User: The target is a carrier domain-containing protein from Planctomycetota, possibly just one domain of it. Where does this minibinder sit on it?

Target sequence: MNSPHPSKEKPIVHQDRCPLCEAEVHVEPTALFGDMNCPSCDQKLWYLNAADSARFFEHQTSGELQDRAISFIAERLEVDKTQLAANPKMINELETDSLEALEMIMDLEEELGFV

Starting binder: HLLMVRKLEKFIDQKLKDLDEEVKGKSNKEKVRLMEDAYRELMRELKKVVRIMRRAHKEGKIKSPKEYQKISDGLQKQYKKLMDLRSEIARVAQ

This is the structural model for those sequences.
């Protein structure tokens, strides 16, 4: 997926699967997003974790999507964007209400075009 | 408030059941279109109820933490059903 994303084209969402080799990938649900390498093909991915599943993106080509997601989360949770980007697990220390978290995830998916 | 969550659950379950019947005999392309349309509709309805319950909670209209937790659990259960639908859409689109 070689972006630029100058318009609102919807990204292809690979739920629980690597977008490069299609192997199933499971992420421990301790952070909303983060970096990892695919355990099958070792390519660098960015993941967005929601409920008990994750969406995976090729790290090299998803920078704009990553930035938009992190900005959205930081604004919604009223935390510093730079700190959030450097330490996504900081959101686990917030006492975010469970429906507030769900609403944020649903709004984020709509913002990013995940349908 | 719990009644609204139960009504939503019945609505979602009925729509998913109707979708299962509607896709019978259709090509994979048509199945995907129908499932995506249902997904978008059901996500909109779920989000409306989530927002209503968040507002009610913020306004102090849900008086028990246990009642709020039951509402939250019920709504997250519906979200999971829709994520299962999204996974099925991806599977059929292959």
């Amino acid at each position: 997926m070689n972006s630029p994303h100058p318009s609102k084209e919807k990204p292809i969402v690979h739920q629980d699967r690597c977008p490069l080799c299609e192997a199933e990938v499971h992420v421990e649900p301790t952070a909303l997003f983060g970096d990892m390498n695919c355990p099958s093909c070792d390519q660098k991915l960015w993941y967005l974790n929601a409920a008990d599943s994750a969406r995976f993106f090729e790290h090299q080509t998803s920078g704009e999507l990553q930035d938009r997601a992190i900005s959205f989360i930081a604004e919604r949770l009223e935390v510093d964007k730079t700190q959030l980007a450097a330490n996504p697990k900081m959101i686990n220390e917030l006492e975010t209400d469970s429906l507030e978290a769900l609403e944020m995830i649903m709004d984020l998916e709509e913002e990013l075009g995940f349908v | 408030h719990l009644l609204m969550v139960r009504k939503l659950e019945k609505f979602i379950d009925q729509k998913l059941k109707d979708l299962d019947e509607e896709v019978k005999g259709k090509s994979n392309k048509e199945k995907v279109r129908l499932m995506e349309d249902a997904y978008r509709e059901l996500m909109r309805e779920l989000k409306k109820v989530v927002r209503i319950m968040r507002r009610a909670h913020k306004e102090g209209k849900i008086k028990s933490p246990k009642e709020y937790q039951k509402i939250s659990d019920g709504l997250q259960k519906q979200y999971k059903k829709l994520m299962d639908l999204r996974s099925e859409i991806a599977r059929v689109a292959q």

Model: The binder's second and third helices lie against a helical stretch of the target, S98 to E110, where exposed L99, L102 and M106 sit among acidic residues. Loops and strands bearing K10, Q15, D52, R55 and V115 border the site. The structures and outcomes here are all predictions, with no measured affinities behind them.

User: Taking the best design so far as the reference, what about R40W/R86I? Binder R40, in helix 2, grazes target V115, and R86, in helix 3, grazes target V13, Q15 and F114.

Model: The pair ties with the reference in silico, so the starting design stays. W40 packs against target E110 and V115, and I86 against V115. Extra nonpolar contact at this edge apparently adds little.

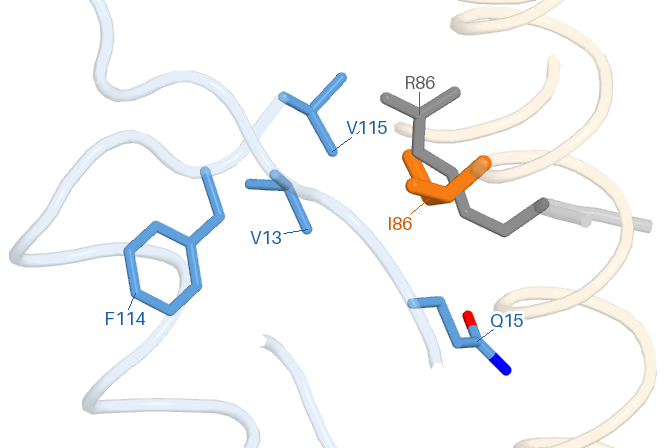
R86I near target V13, Q15, F114 and V115, with the old side chain gray, the new one orange and target residues blue. Throughout, dashed lines are the polar contacts of just the one model drawn; some don't hold up in repeat predictions, and the text doesn't count them.

User: Binder K47, in helix 2, rests on target M106 and forms salt bridges with D107 and E110. How does K47L fare?

Model: It comes out level and is not kept. Leucine lies against target E103 and M106, and that packing may offset the lost salt bridges.

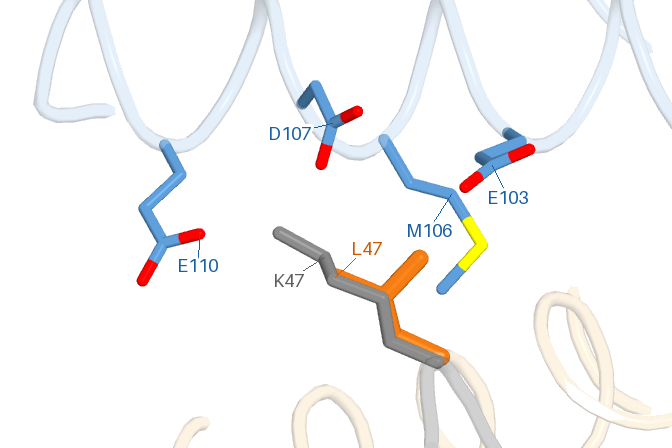
K47L with target E103, M106, D107 and E110.

User: Next is R54L/S72N. Binder R54 lies against target L99 and E100; across in helix 3, S72 hydrogen-bonds to target S98 and touches L99.

Model: The reference holds, with no real difference. L54 retains the packing and adds target E103, while N72 still bonds to S98. Binder K58 also pairs with target E100, perhaps standing in for the arginine's charge.

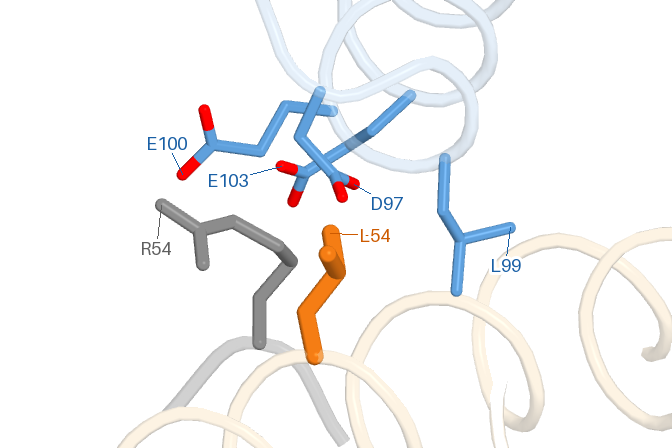
R54L with target L99, E100 and E103.

User: And S87Y? This helix 3 serine only brushes target Q15.

Model: Another tie. Tyrosine reaches target R17, packing and hydrogen-bonding there, but this peripheral contact brings no predicted gain.

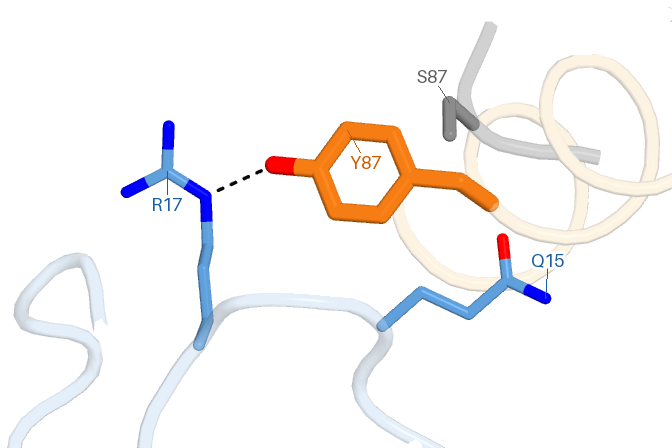
S87Y with target Q15 and R17.

User: What about Y79R/S87A? Binder Y79, in helix 3, packs against target A51, L102 and M106 and hydrogen-bonds to E109; S87 brushes Q15.

Model: This underperforms in silico and is dropped. R79 forms salt bridges with target D52 and E109 but loses the ring's packing, A87 has no steady contact, and binder L75 leaves target L99. Lost packing may outweigh the new charge pairs in this setting, though neither substitution can be blamed alone.

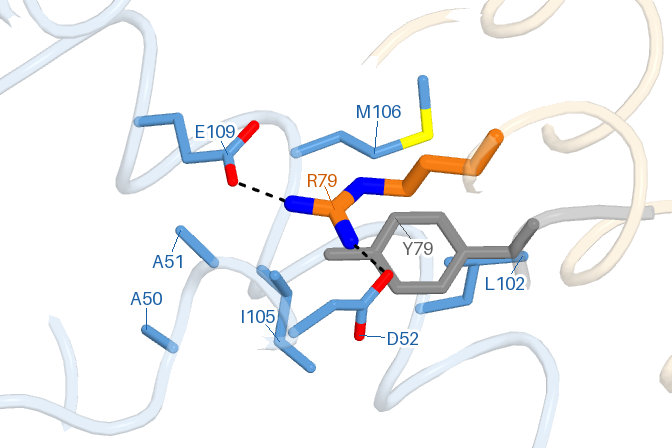
Y79R with target A51, D52, L102, M106 and E109.

User: Binder Y68, in helix 3, lies on target D97 and L99 and hydrogen-bonds to D97. What does Y68I do?

Model: It performs about as well as the reference, which stays. Isoleucine scarcely reaches target L99. Packing rearranges elsewhere, with binder V50 gaining target L102 and M106, which may compensate.

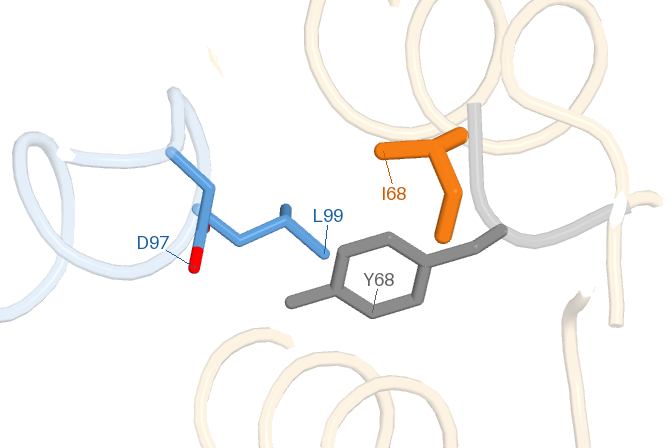
Y68I with target D97 and L99.

User: Then Q94E, at the binder's tail, where glutamine grazes target E22?

Model: Nothing much changes. The glutamate puts a like charge near target E22, probably tolerated because the tail is exposed and mobile.

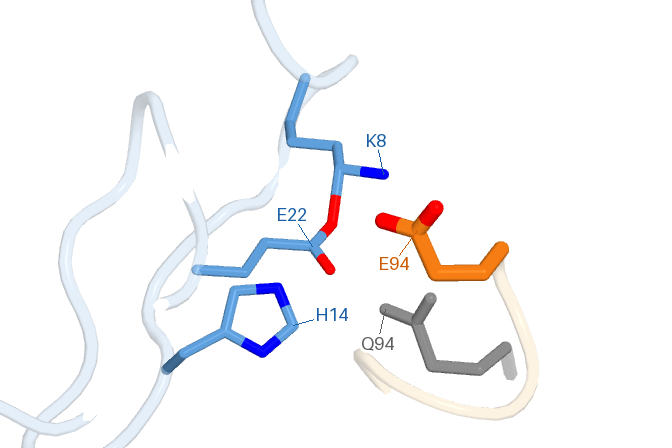
Q94E near target K8, H14 and E22.

User: Binder V50, in helix 2, packs against target E103. How about V50A?

Model: The two are on a par. Alanine only skims target L99 and M106, while binder E36 gains a salt bridge to target K10 and binder R86 settles on F114 and V115. The valine seems dispensable.

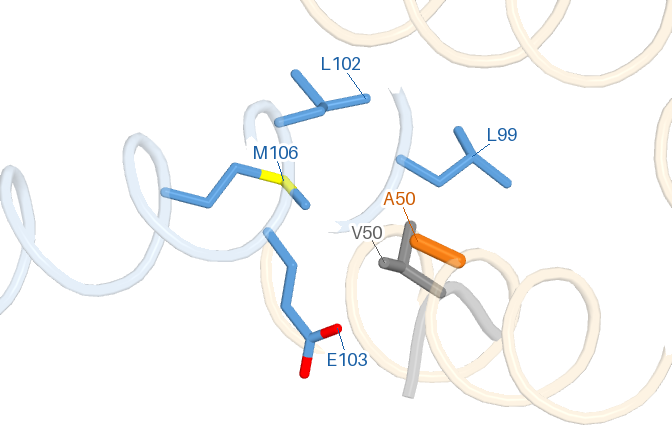
V50A with target L99, L102, E103 and M106.

User: What of R40K/Y68F? Binder R40 grazes target V115, and Y68 has its hydrogen bond to D97 and its packing on D97 and L99.

Model: This also matches the reference. K40 makes no lasting contact, and F68 keeps the packing without the hydrogen bond, suggesting that the hydroxyl is optional.

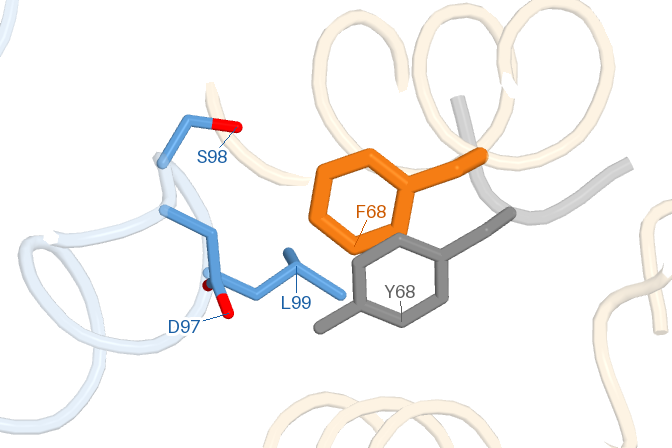
Y68F with target D97, S98 and L99.

User: And I71V, where the helix 3 isoleucine just reaches target L99?

Model: It makes no appreciable difference. Valine touches target L99 just as lightly, so the missing carbon probably contributed little.

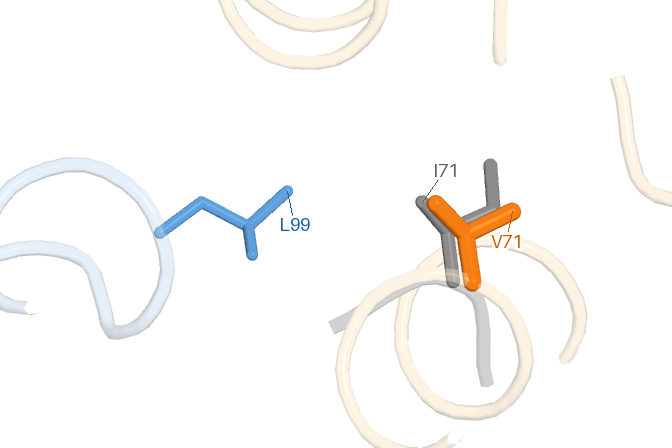
I71V beside target L99.

User: Binder Q76, also in helix 3, skims target S98 and L102. What happens with Q76N?

Model: The result is even, and the starting design remains the reference. Asparagine hydrogen-bonds to target S98, but an exposed bond like this may merely replace one with water.

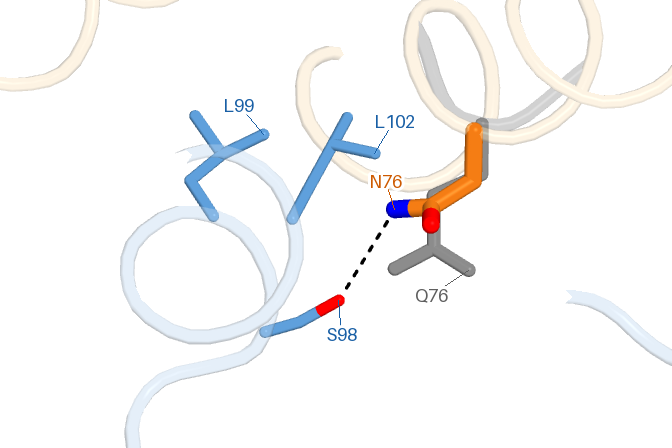
Q76N with target S98, L99 and L102.

User: Now V50W/S72F. Binder V50 rests on target E103, while S72 bonds to S98 and touches L99.

Model: The reference outperforms this pair in silico. W50 covers target L99, L102, E103 and M106 and bonds to the L99 backbone; F72 lies on S98, L99 and L102. However, the binder shifts, and its L46, R51 and L75 lose their packing on target M106, E103 and L99 respectively. Together the rings are probably too bulky for the original fit.

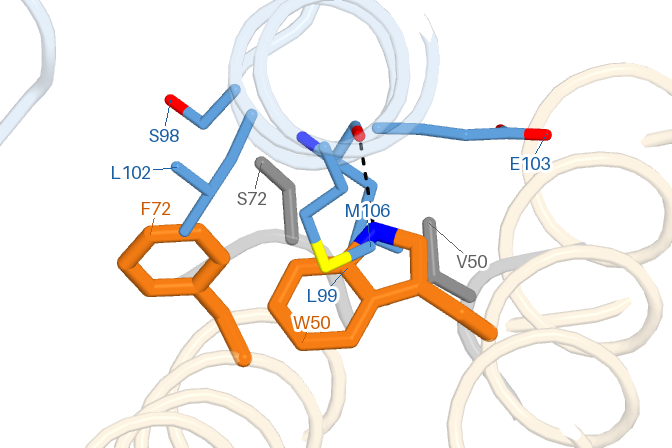
V50W/S72F with target S98, L99, L102, E103 and M106.

User: What about R86E? The binder's arginine makes only glancing contact with target V13, Q15 and F114.

Model: It outperforms in silico and becomes the reference. E86 forms a salt bridge with target R55, and binder V50 and Y79 gain packing on target L102 and E109. Charge complementarity is the likely reason, consistent with the earlier pair containing uncharged I86 bringing no gain.

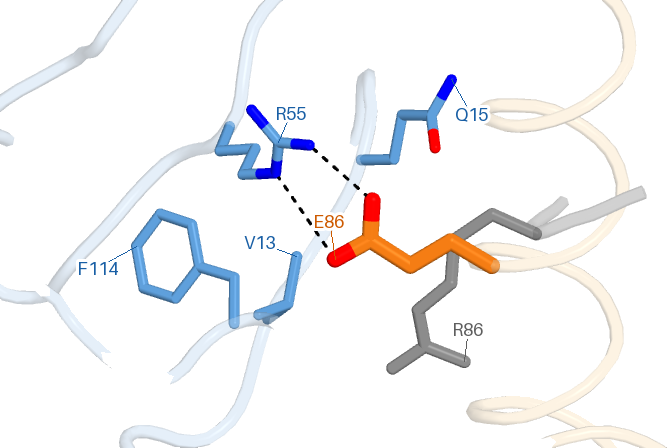
R86E with target V13, Q15, R55 and F114.

User: On that background, how does L75V do? The helix 3 leucine packs against target L99.

Model: It draws level and is set aside. Valine contacts target L102 instead, apparently exchanging one hydrophobic partner for a similar one.

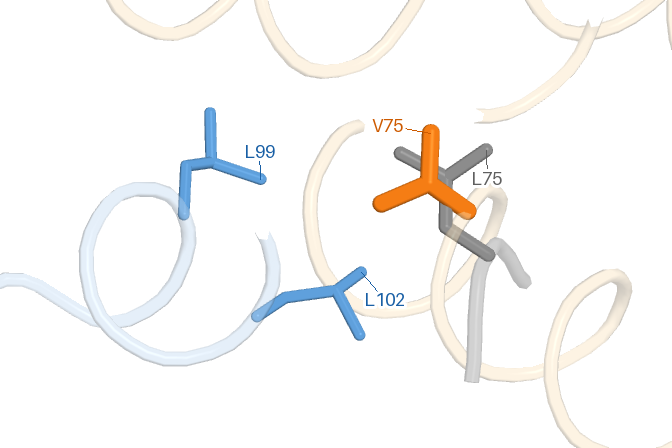
L75V with target L99 and L102.

User: And H57T, in helix 2, where histidine brushes target D97?

Model: Neither version comes out ahead. Threonine brushes target L99 instead, so this position seems too marginal to matter much.

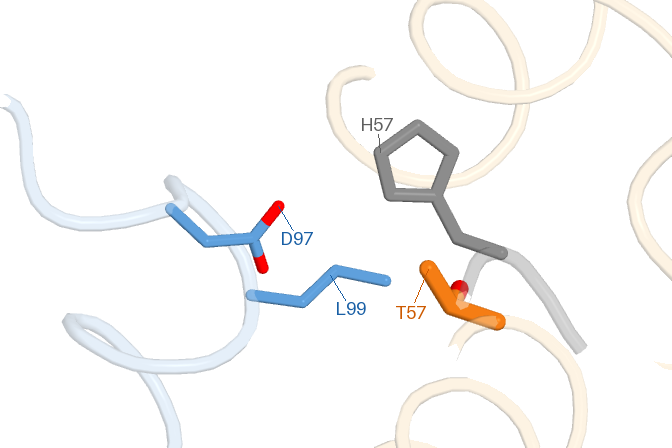
H57T with target D97 and L99.

User: Binder I12 is in helix 1 and has no steady contact with the target. What does I12V do?

Model: The valine version outperforms the reference in silico and replaces it. V12 makes no steady target contact either. Elsewhere, binder E36 and E86 gain packing on target V115 and E86 bonds to Q15, while binder R40, V50 and Y68 lose contacts. A subtle change in how the helices pack is possible, but the contacts do not explain the gain.

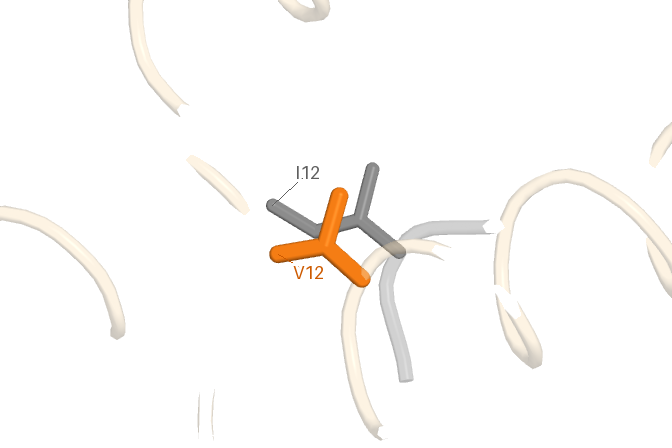
I12V, with no target residue close enough to be drawn.

User: With E86 and V12 in place, binder R40 sits near the like charge of target K10. How about R40H?

Model: It ties, leaving the reference unchanged. Histidine packs against target V115 and hydrogen-bonds to its backbone, a closer local fit that gives no predicted advantage by itself.

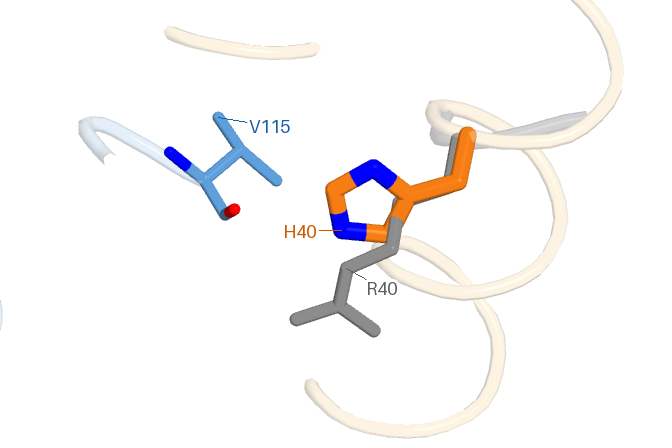
R40H beside target V115.

User: Binder R51, in helix 2, packs against target E103 and forms salt bridges with E103 and D107. And R51H?

Model: That underperforms in silico and is discarded. Histidine manages only a hydrogen bond to target E103. Shorter and mostly uncharged, it probably cannot replace arginine across this acidic patch.

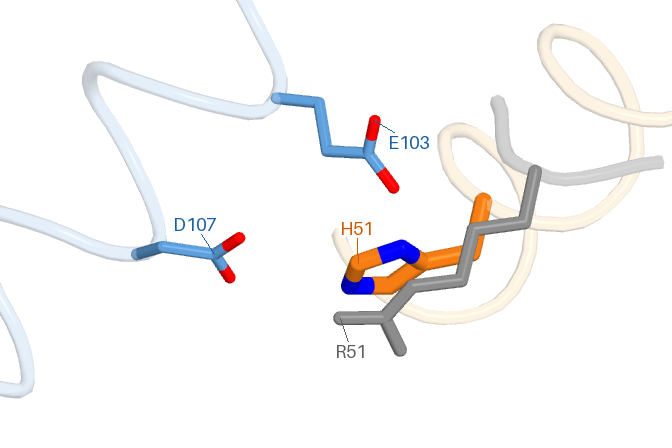
R51H with target E103 and D107.

User: What about R40H/Y79R? Binder R40 is near target K10, and Y79 now packs against A50, A51, L102, M106 and E109, hydrogen-bonding to E109.

Model: Together they outperform the reference in silico, and both are kept. H40 again packs on target V115 and bonds to its backbone. R79 lies along target L102 and I105 and forms a salt bridge with E109, despite the like charge of target R55 nearby.

Since R40H alone ties, Y79R appears to make the difference, at least alongside H40. Yet Y79R/S87A underperformed, so context seems to matter. Binder E86 may now ease the crowding of positive charges, but positions 12, 40 and 87 also differ between the two designs.

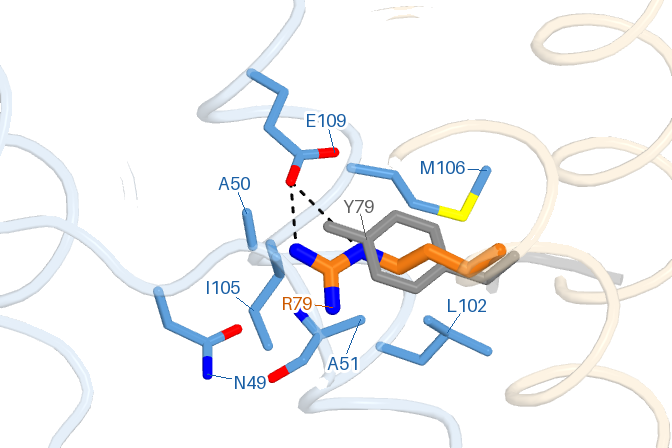
Y79R with target A50, A51, L102, I105, M106 and E109.

User: Which design is best overall?

Model: The one carrying I12V/R40H/Y79R/R86E. It outperforms the starting design in silico by a large margin, and its interface is predicted with confidence.

Final binder: HLLMVRKLEKFVDQKLKDLDEEVKGKSNKEKVRLMEDAYHELMRELKKVVRIMRRAHKEGKIKSPKEYQKISDGLQKQRKKLMDLESEIARVAQ

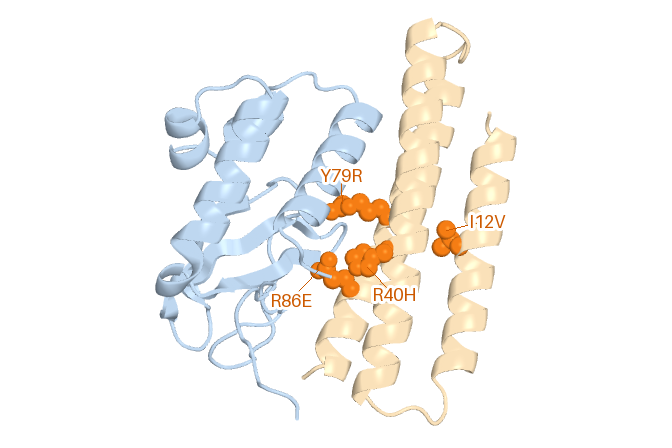
The final complex, with the target pale blue, the binder pale orange and side chains that differ from the start as orange spheres.

User: So what does this target want from a binder?

Model: The predictions favor a snug hydrophobic center bordered by matched charges. Binder M43, L46 and K47 cover target M106, V50 meets L102, and R54 and Y68 lie on L99. Positions 43 and 46 are never varied, so their importance is inferred from contacts alone.

For the target's acidic face, the predictions favor long, positive side chains: arginine at binder 51 toward E103, and arginine at 79 toward E109, the latter seen to help only with V12, H40, E86 and S87 present. The charge at 47 or 54 appears more replaceable. Target R55 calls for an acid at binder 86, while binder E36, Y39, H40 and I89 gather around target V115. Valine at binder 12 is also favored, for reasons that remain unclear.

The changes to avoid are large rings at binder 50 and 72 together, and histidine in place of R51. Extra contacts at the rim, such as those from a tyrosine at binder 87, are not enough to improve predicted binding.